# Nanobody changes against a DUF977 family protein

The binder, a nanobody, covers a mostly helical surface of its target, a DUF977 family protein, where hydrophobic side chains lie among charged and polar ones.

Target sequence: MARKKTDKERTLIINRIIELVKEQGRITTNDVVAMFGLHRTTAEKYLRVAVEQGGLVRHGRCGIFRDLRATIDFDLKRFSHNKAAA

Starting nanobody: QVQLVESGGGLVQPGGSLRLSCVASGFTFDIFAMNWFRQAPGKEREFVAGVGAVLGDTYYADSVKGRFTVSRDDAKNTVYLQMNSLKPEDTGVYYCKREKISFAPPLWGQGTQVTVSS

Modelled complex:
């Protein structure tokens, strides 16, 4: 059962999410749910704030990305992997 | 080397206490939820307790609430499980798990045996 976060606690989570996306290039709603035990709708609200405050990029169903270049690199990598199976 | 190593298991009488430790190495620890599972002979692994990333919020299976306390020390890359008022049904192998996220697969430790017996 997820408890209500204080404003300070919410800020800590969002800032850590921003740092992680900048370091790793990508995060998903499922990642945030798994990391913090949040309800999915709360995780989505936190990610919306992270996008605004961190200057991050949403890429459809693929998650939140560091920048546009990260989305392009992600698409190139996953499409190359799919072709290797042929 | 990425690994989790559990310790602290043993043989204890009903009503006794044990403290398990899970030491992590080789990865950034604070961003992962960390969970304890247990497995009795002939049964599936079951969730016992967990602690979330960053804030360290805790979660418990109904069967252990009030008796077990999970905690983490991010400075030591360690998760603890304090088990009080132990019962024979708590017997099993206790595993530490680093929960998966999109860029890191799940990781399990080797397990530590807990036996509660007269």
């Amino acid at each position: 059962m997820a408890r209500k976060k204080t404003d300070k606690e919410r800020t800590l989570i969002i800032n850590r999410i921003i740092e992680l996306v900048k370091e790793q290039g990508r995060i998903t709603t499922n990642d945030v749910v798994a990391m913090f035990g949040l309800h999915r709708t709360t995780a989505e609200k936190y990610l919306r704030v992270a996008v605004e405050q961190g200057g991050l990029v949403r890429h459809g169903r693929c998650g939140i990305f560091r920048d546009l270049r990260a989305t392009i690199d992600f698409d190139l990598k996953r499409f190359s992997h799919n072709k290797a199976a042929a | 080397q990425v690994q989790l190593v559990e310790s602290g298991g043993g043989l204890v009488q009903p009503g006794g206490s044990l403290r398990l430790s899970c030491v992590a190495s080789g990865f950034t620890f604070d961003i992962f939820a960390m969970n304890w599972f247990r497995q009795a002979p002939g049964k599936e692994r079951e969730f016992v307790a967990g602690v979330g990333a960053v804030l360290g919020d805790t979660y418990y299976a109904d069967s252990v609430k009030g008796r077990f306390t999970v905690s983490r020390d991010d400075a030591k890359n360690t998760v603890y499980l304090q088990m009080n008022s132990l019962k024979p049904e708590d017997t099993g192998v206790y595993y530490c798990k680093r929960e998966k996220i999109s860029f890191a697969p799940p990781l399990w430790g080797q397990g530590t045996q807990v036996t509660v017996s007269s």

All structures and effects on binding described here are computed predictions, not laboratory measurements. Residues are numbered sequentially along each chain, without an antibody numbering scheme. Each mutant is made from the running best, and only improvements are carried forward.

## Gly52 to Lys

The complex between the target and the Gly52 to Lys mutant is predicted to be tighter than the starting complex. In CDR2, glycine only grazes target Met35, whereas lysine lies against Met35, Phe36 and Gly37. Binder Ile101 also gains contact with Met35. The long side chain probably fills space that glycine leaves empty, and this mutant becomes the running best.

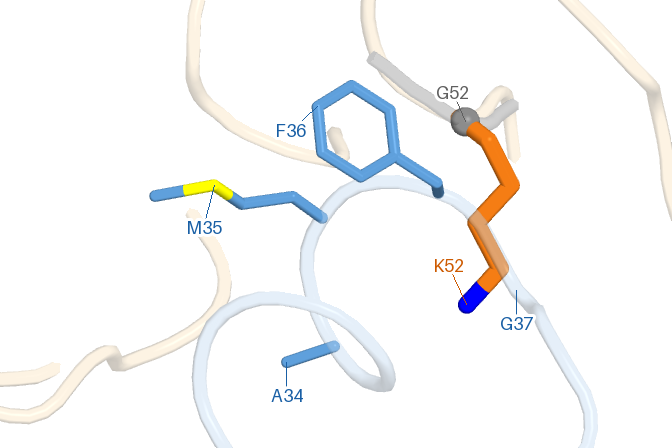
Gly52 to Lys near target Ala34, Met35, Phe36 and Gly37, with the old residue gray, the new one orange and the target's residues blue. Dashes in these pictures mark polar contacts in a single prediction; the text goes by what most predictions agree on, which may be fewer bonds.

## Thr28 to Tyr

Thr28 to Tyr in the binder is expected to lower affinity for the target. This CDR1 threonine brushes target Arg16, while tyrosine finds no lasting partner, and binder Phe103 loses contact with target Leu20. The larger ring seems to offer nothing in return.

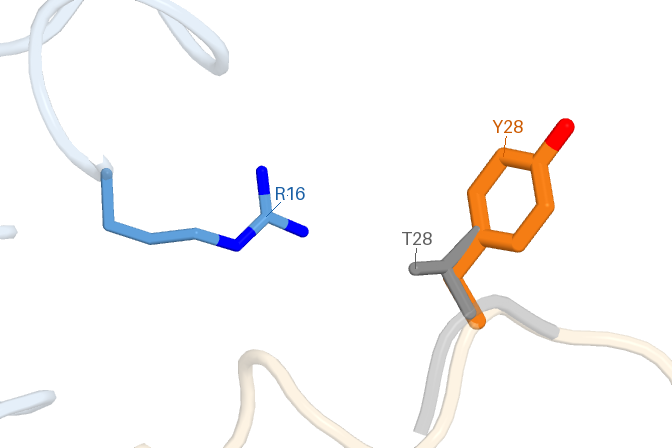
Binder Thr28 to Tyr, with target Arg16.

## Ile101 to Val

For the Ile101 to Val mutant, we'd expect binding on par with the running best's. Isoleucine in CDR3 rests against target Met35, and valine keeps that contact while also touching Asp31. A slightly smaller hydrophobic side chain appears sufficient in this pose, but without a gain, Ile101 stays.

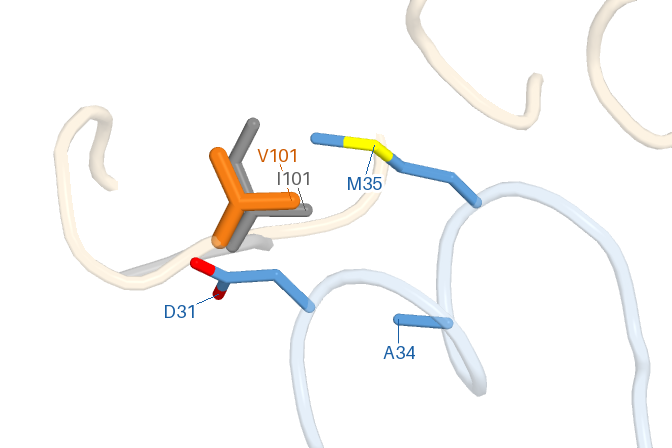
Ile101 to Val, with target Asp31, Ala34 and Met35.

## Phe32 to Tyr

The Phe32 to Tyr mutant is predicted to bind the target more tightly than the running best. Phenylalanine at this CDR1 position has no stable target contact. Tyrosine sits against target Leu20, Glu23 and Met35 and hydrogen bonds to Glu23 and Gln24, so its added hydroxyl plausibly anchors the ring where hydrophobic and polar surfaces meet.

The binder also shifts: its Thr28 gains hydrogen bonds to target Glu23, and its Ile31 reaches Arg16. Binder Lys52 and Ala53 give up packing against target Met35, as does Asp57 against Arg3. Tyr32 joins Lys52 in the running best.

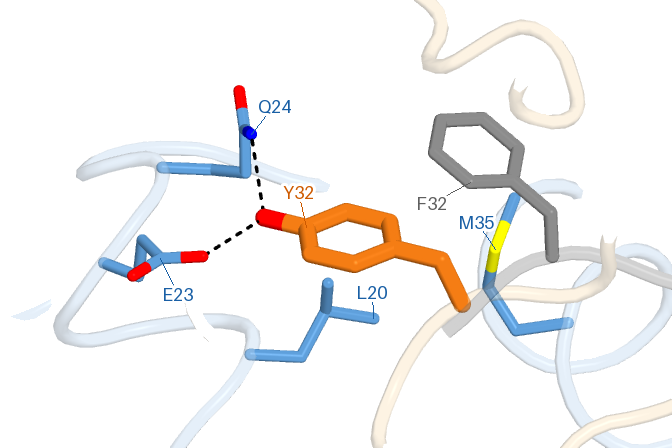
Phe32 to Tyr, with target Leu20, Glu23, Gln24 and Met35.

## Tyr32 to Thr

Tyr32 to Thr in the binder is expected to lower affinity sharply. Threonine keeps none of tyrosine's packing or its hydrogen bonds to target Glu23 and Gln24, presumably because its hydroxyl cannot reach as far. The binder moves and its Thr28 lets go of Glu23. New salt bridges from binder Asp57 to target Arg3 and Lys5 do not compensate.

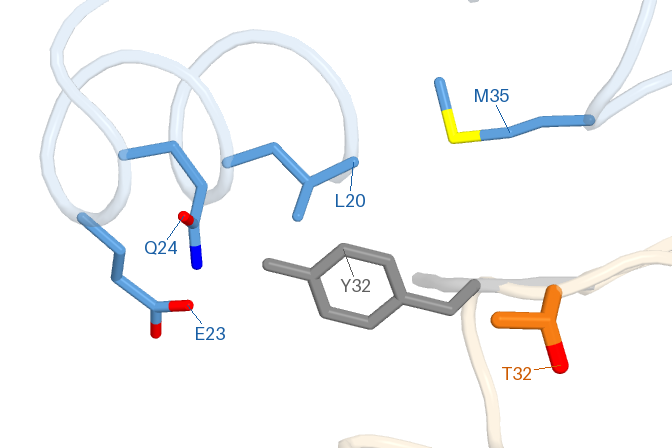
Tyr32 to Thr, with target Leu20, Glu23, Gln24 and Met35.

## Ala53 to Asp

For the Ala53 to Asp mutant, we'd expect binding to be far weaker than the running best's. Alanine in CDR2 touches target Phe36 and forms a backbone-to-backbone hydrogen bond with Met35. The mutant cannot be placed reliably on the target, so its contacts are unknown. One likely difficulty is the cost of burying a larger, charged group beside hydrophobic residues.

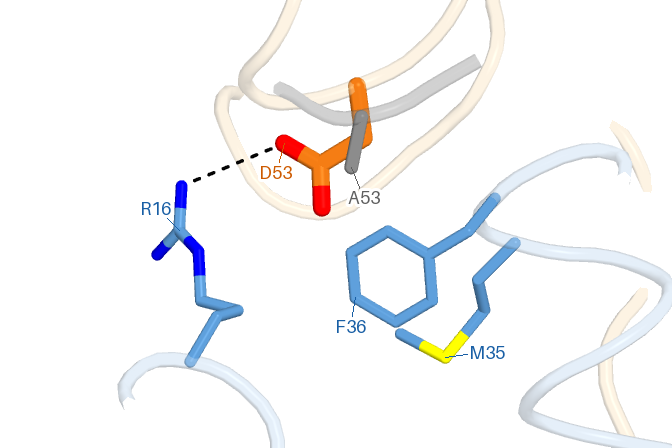
Ala53 to Asp, with target Arg16, Met35 and Phe36.

## Tyr32 to Ile

The modelled complex between the target and the Tyr32 to Ile mutant is much less tight than the running best's. Isoleucine makes no lasting contact where tyrosine engages target Leu20, Glu23, Gln24 and Met35. The pose changes, restoring the packing of binder Lys52 and Ala53 against Met35 but breaking the bonds from binder Thr28 to Glu23. Hydrophobicity alone appears insufficient here, as phenylalanine also suggests.

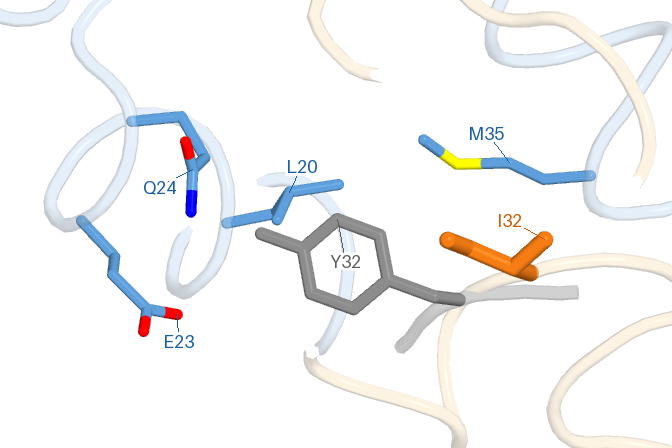
Tyr32 to Ile, with target Leu20, Glu23, Gln24 and Met35.

## Leu55 to Glu

Leu55 to Glu in the binder is expected to reduce affinity for the target. This CDR2 leucine lies across target Lys5, Glu9 and Ile13. Of these, glutamate touches only Glu9, bringing two negative charges together. Lost packing and repulsion probably outweigh its new backbone hydrogen bond to target Arg3 and a salt bridge from binder Asp57 to the same arginine.

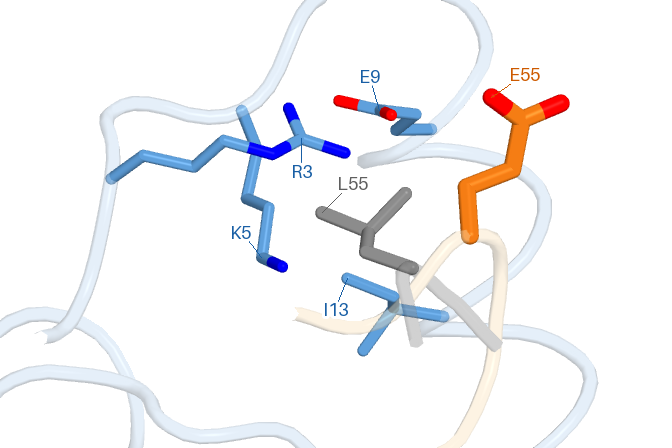
Leu55 to Glu, with target Arg3, Lys5, Glu9 and Ile13.

## Lys52 to Ile

For the Lys52 to Ile mutant, we'd expect much weaker binding than the running best's. In the current pose, lysine hydrogen bonds to the backbone of target Ala34 and lies along Phe36 and Gly37. Isoleucine retains only Phe36, and the binder shifts, losing CDR1 contacts with target Glu23 and Arg16. A shorter, branched side chain with no amine apparently cannot do lysine's job.

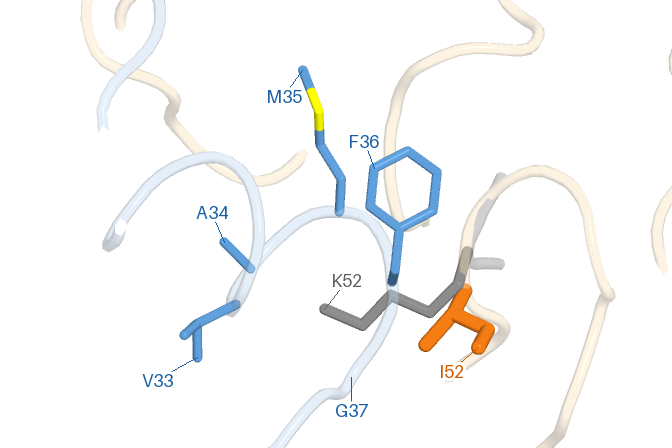
Lys52 to Ile, with target Val33 through Gly37.

## Ile101 to Thr

The Ile101 to Thr mutant is predicted to hold the target far less tightly than the running best. Isoleucine now sits against target Leu20, Gln24 and Asp31, whereas threonine touches Met35 instead, in an altered pose that costs CDR1 contacts with Glu23 and Arg16. Since the similarly shaped valine is tolerated, polarity may be the problem, although valine was tried before Tyr32 was present.

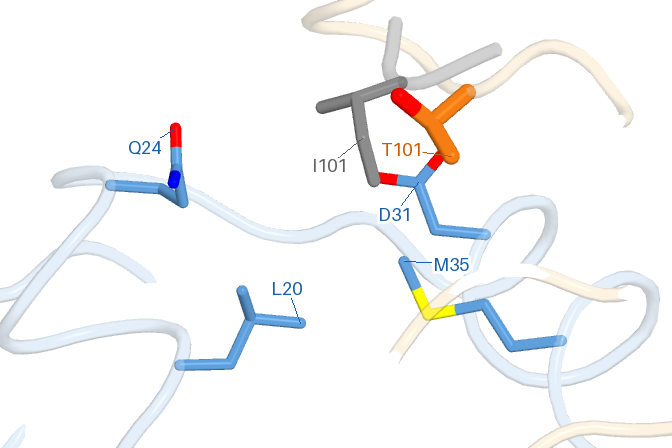
Ile101 to Thr, with target Leu20, Gln24, Asp31 and Met35.

## Ser102 to Met

Ser102 to Met in the binder is expected to lower affinity greatly. Serine in CDR3 hydrogen bonds to target Thr28 and Asp31, with a further backbone bond to Asp31. The mutant has no dependable modelled pose, so no new contacts can be described. Methionine lacks the hydroxyl, and its hydrophobic bulk may suit this polar patch poorly.

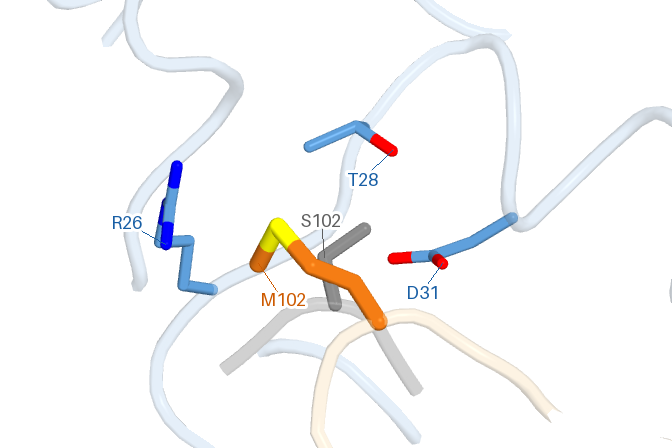
Ser102 to Met, with target Arg26, Thr28 and Asp31.

## Ser102 to Lys

For the Ser102 to Lys mutant, we'd expect binding to roughly match the running best's. Lysine keeps the backbone hydrogen bond to target Asp31 but loses serine's side-chain bonds, and binder Phe103 parts from target Ile27. The hydroxyl therefore seems dispensable. A positive charge near Asp31 might explain why lysine fares better than methionine, though no salt bridge appears. Ser102 stays.

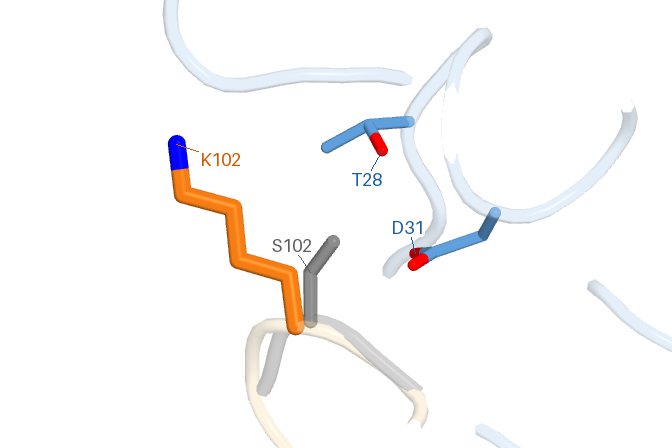
Ser102 to Lys, with target Thr28 and Asp31.

## Ile31 to His

The complex between the target and the Ile31 to His mutant is predicted to be less tight than the running best's. This CDR1 isoleucine contacts target Arg16, Glu19 and Leu20. Histidine keeps the first two and adds hydrogen bonds to Glu19 and Glu23, but loses Leu20. Covering that leucine may be worth more than polar bonds that must compete with water.

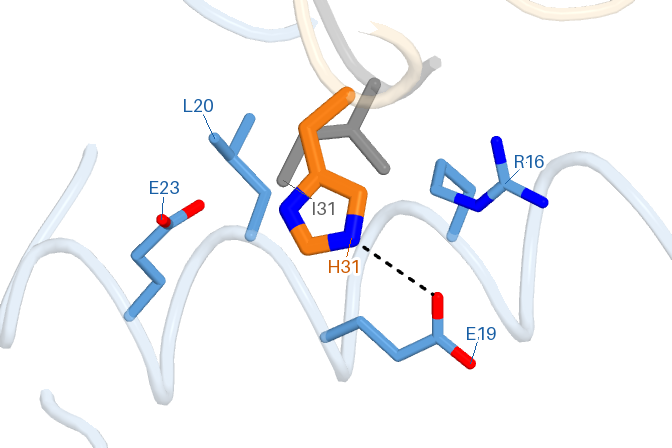
Ile31 to His, with target Arg16, Glu19, Leu20 and Glu23.

## Ile31 to Val

Ile31 to Val in the binder is expected to leave affinity about intact. Valine reaches target Arg16, Glu19 and Leu20 just as isoleucine does, which supports the idea that hydrophobic coverage matters here. The running best retains Ile31.

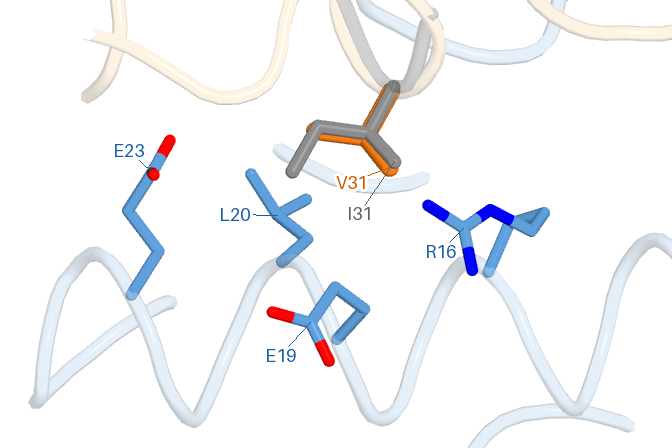
Ile31 to Val, with target Arg16, Glu19, Leu20 and Glu23.

## Leu55 to Ala

For the Leu55 to Ala mutant, we'd expect binding to be weaker than the running best's. Alanine still touches target Lys5 and Glu9 but falls short of Ile13. CDR1 loses contacts with target Glu19 and Glu23, while binder Asp57 gains salt bridges to Arg3 and Lys5. Both alanine and glutamate lose Ile13, suggesting that leucine's value lies in reaching it.

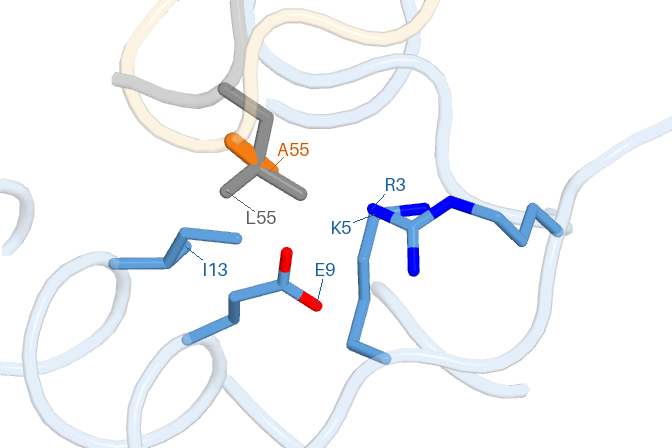
Leu55 to Ala, with target Arg3, Lys5, Glu9 and Ile13.

## Asp30 to Ser

The Asp30 to Ser mutant is predicted to bind about as tightly as the running best. Aspartate in CDR1 forms a salt bridge with target Arg16, which serine only skims. The bridge seems to add little net benefit, perhaps because water satisfies both charges nearly as well. The change is not carried forward.

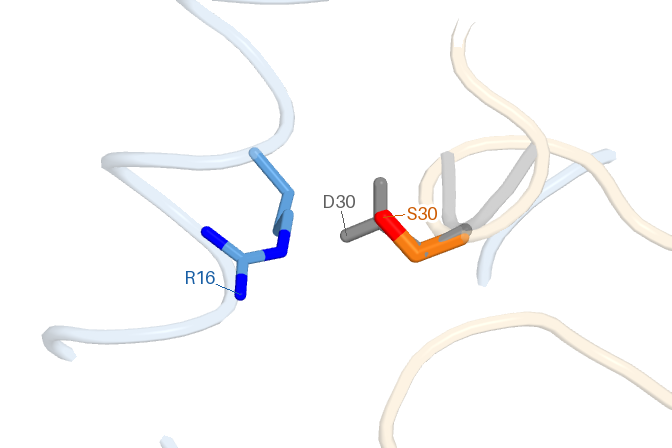
Asp30 to Ser, with target Arg16.

## Gly52 to Lys with Phe32 to Tyr

The best design overall carries Gly52 to Lys and Phe32 to Tyr. It is predicted to bind far better than the starting nanobody, and its interface is modelled with confidence.

Final nanobody: QVQLVESGGGLVQPGGSLRLSCVASGFTFDIYAMNWFRQAPGKEREFVAGVKAVLGDTYYADSVKGRFTVSRDDAKNTVYLQMNSLKPEDTGVYYCKREKISFAPPLWGQGTQVTVSS

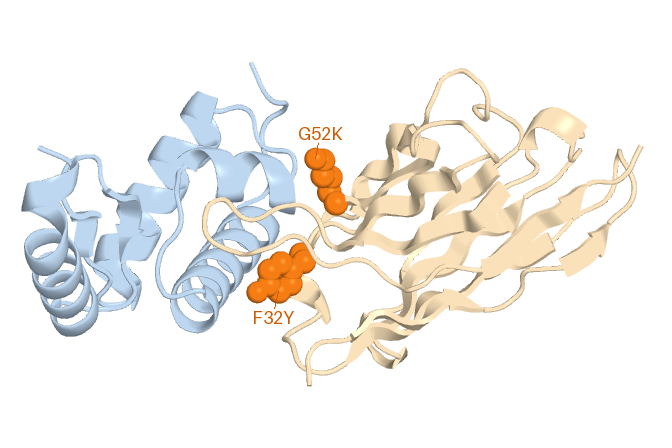
The whole final complex, with the target pale blue, the binder pale orange and the side chains that differ from the start as orange spheres.

## What this target wants from a binder

The predictions favor side chains that combine packing with a well-placed polar tip at two binder positions: tyrosine at 32, reaching target Glu23 and Gln24, and lysine at 52, reaching the backbone of target Ala34. Around these they favor hydrophobic residues, with isoleucine or valine at 31 over target Leu20, leucine at 55 against target Ile13, and isoleucine, or possibly valine, at 101. Alanine suits position 53, where the two backbones meet. Position 102 accepts serine or lysine, and position 30 aspartate or serine.

The predictions weigh most heavily against threonine or isoleucine at binder position 32, isoleucine at 52, aspartate at 53, threonine at 101 and methionine at 102. They also disfavor tyrosine at 28, histidine at 31, and glutamate or alanine at 55. Extra salt bridges or hydrogen bonds appear to be a poor trade on this surface when they come at the cost of hydrophobic packing.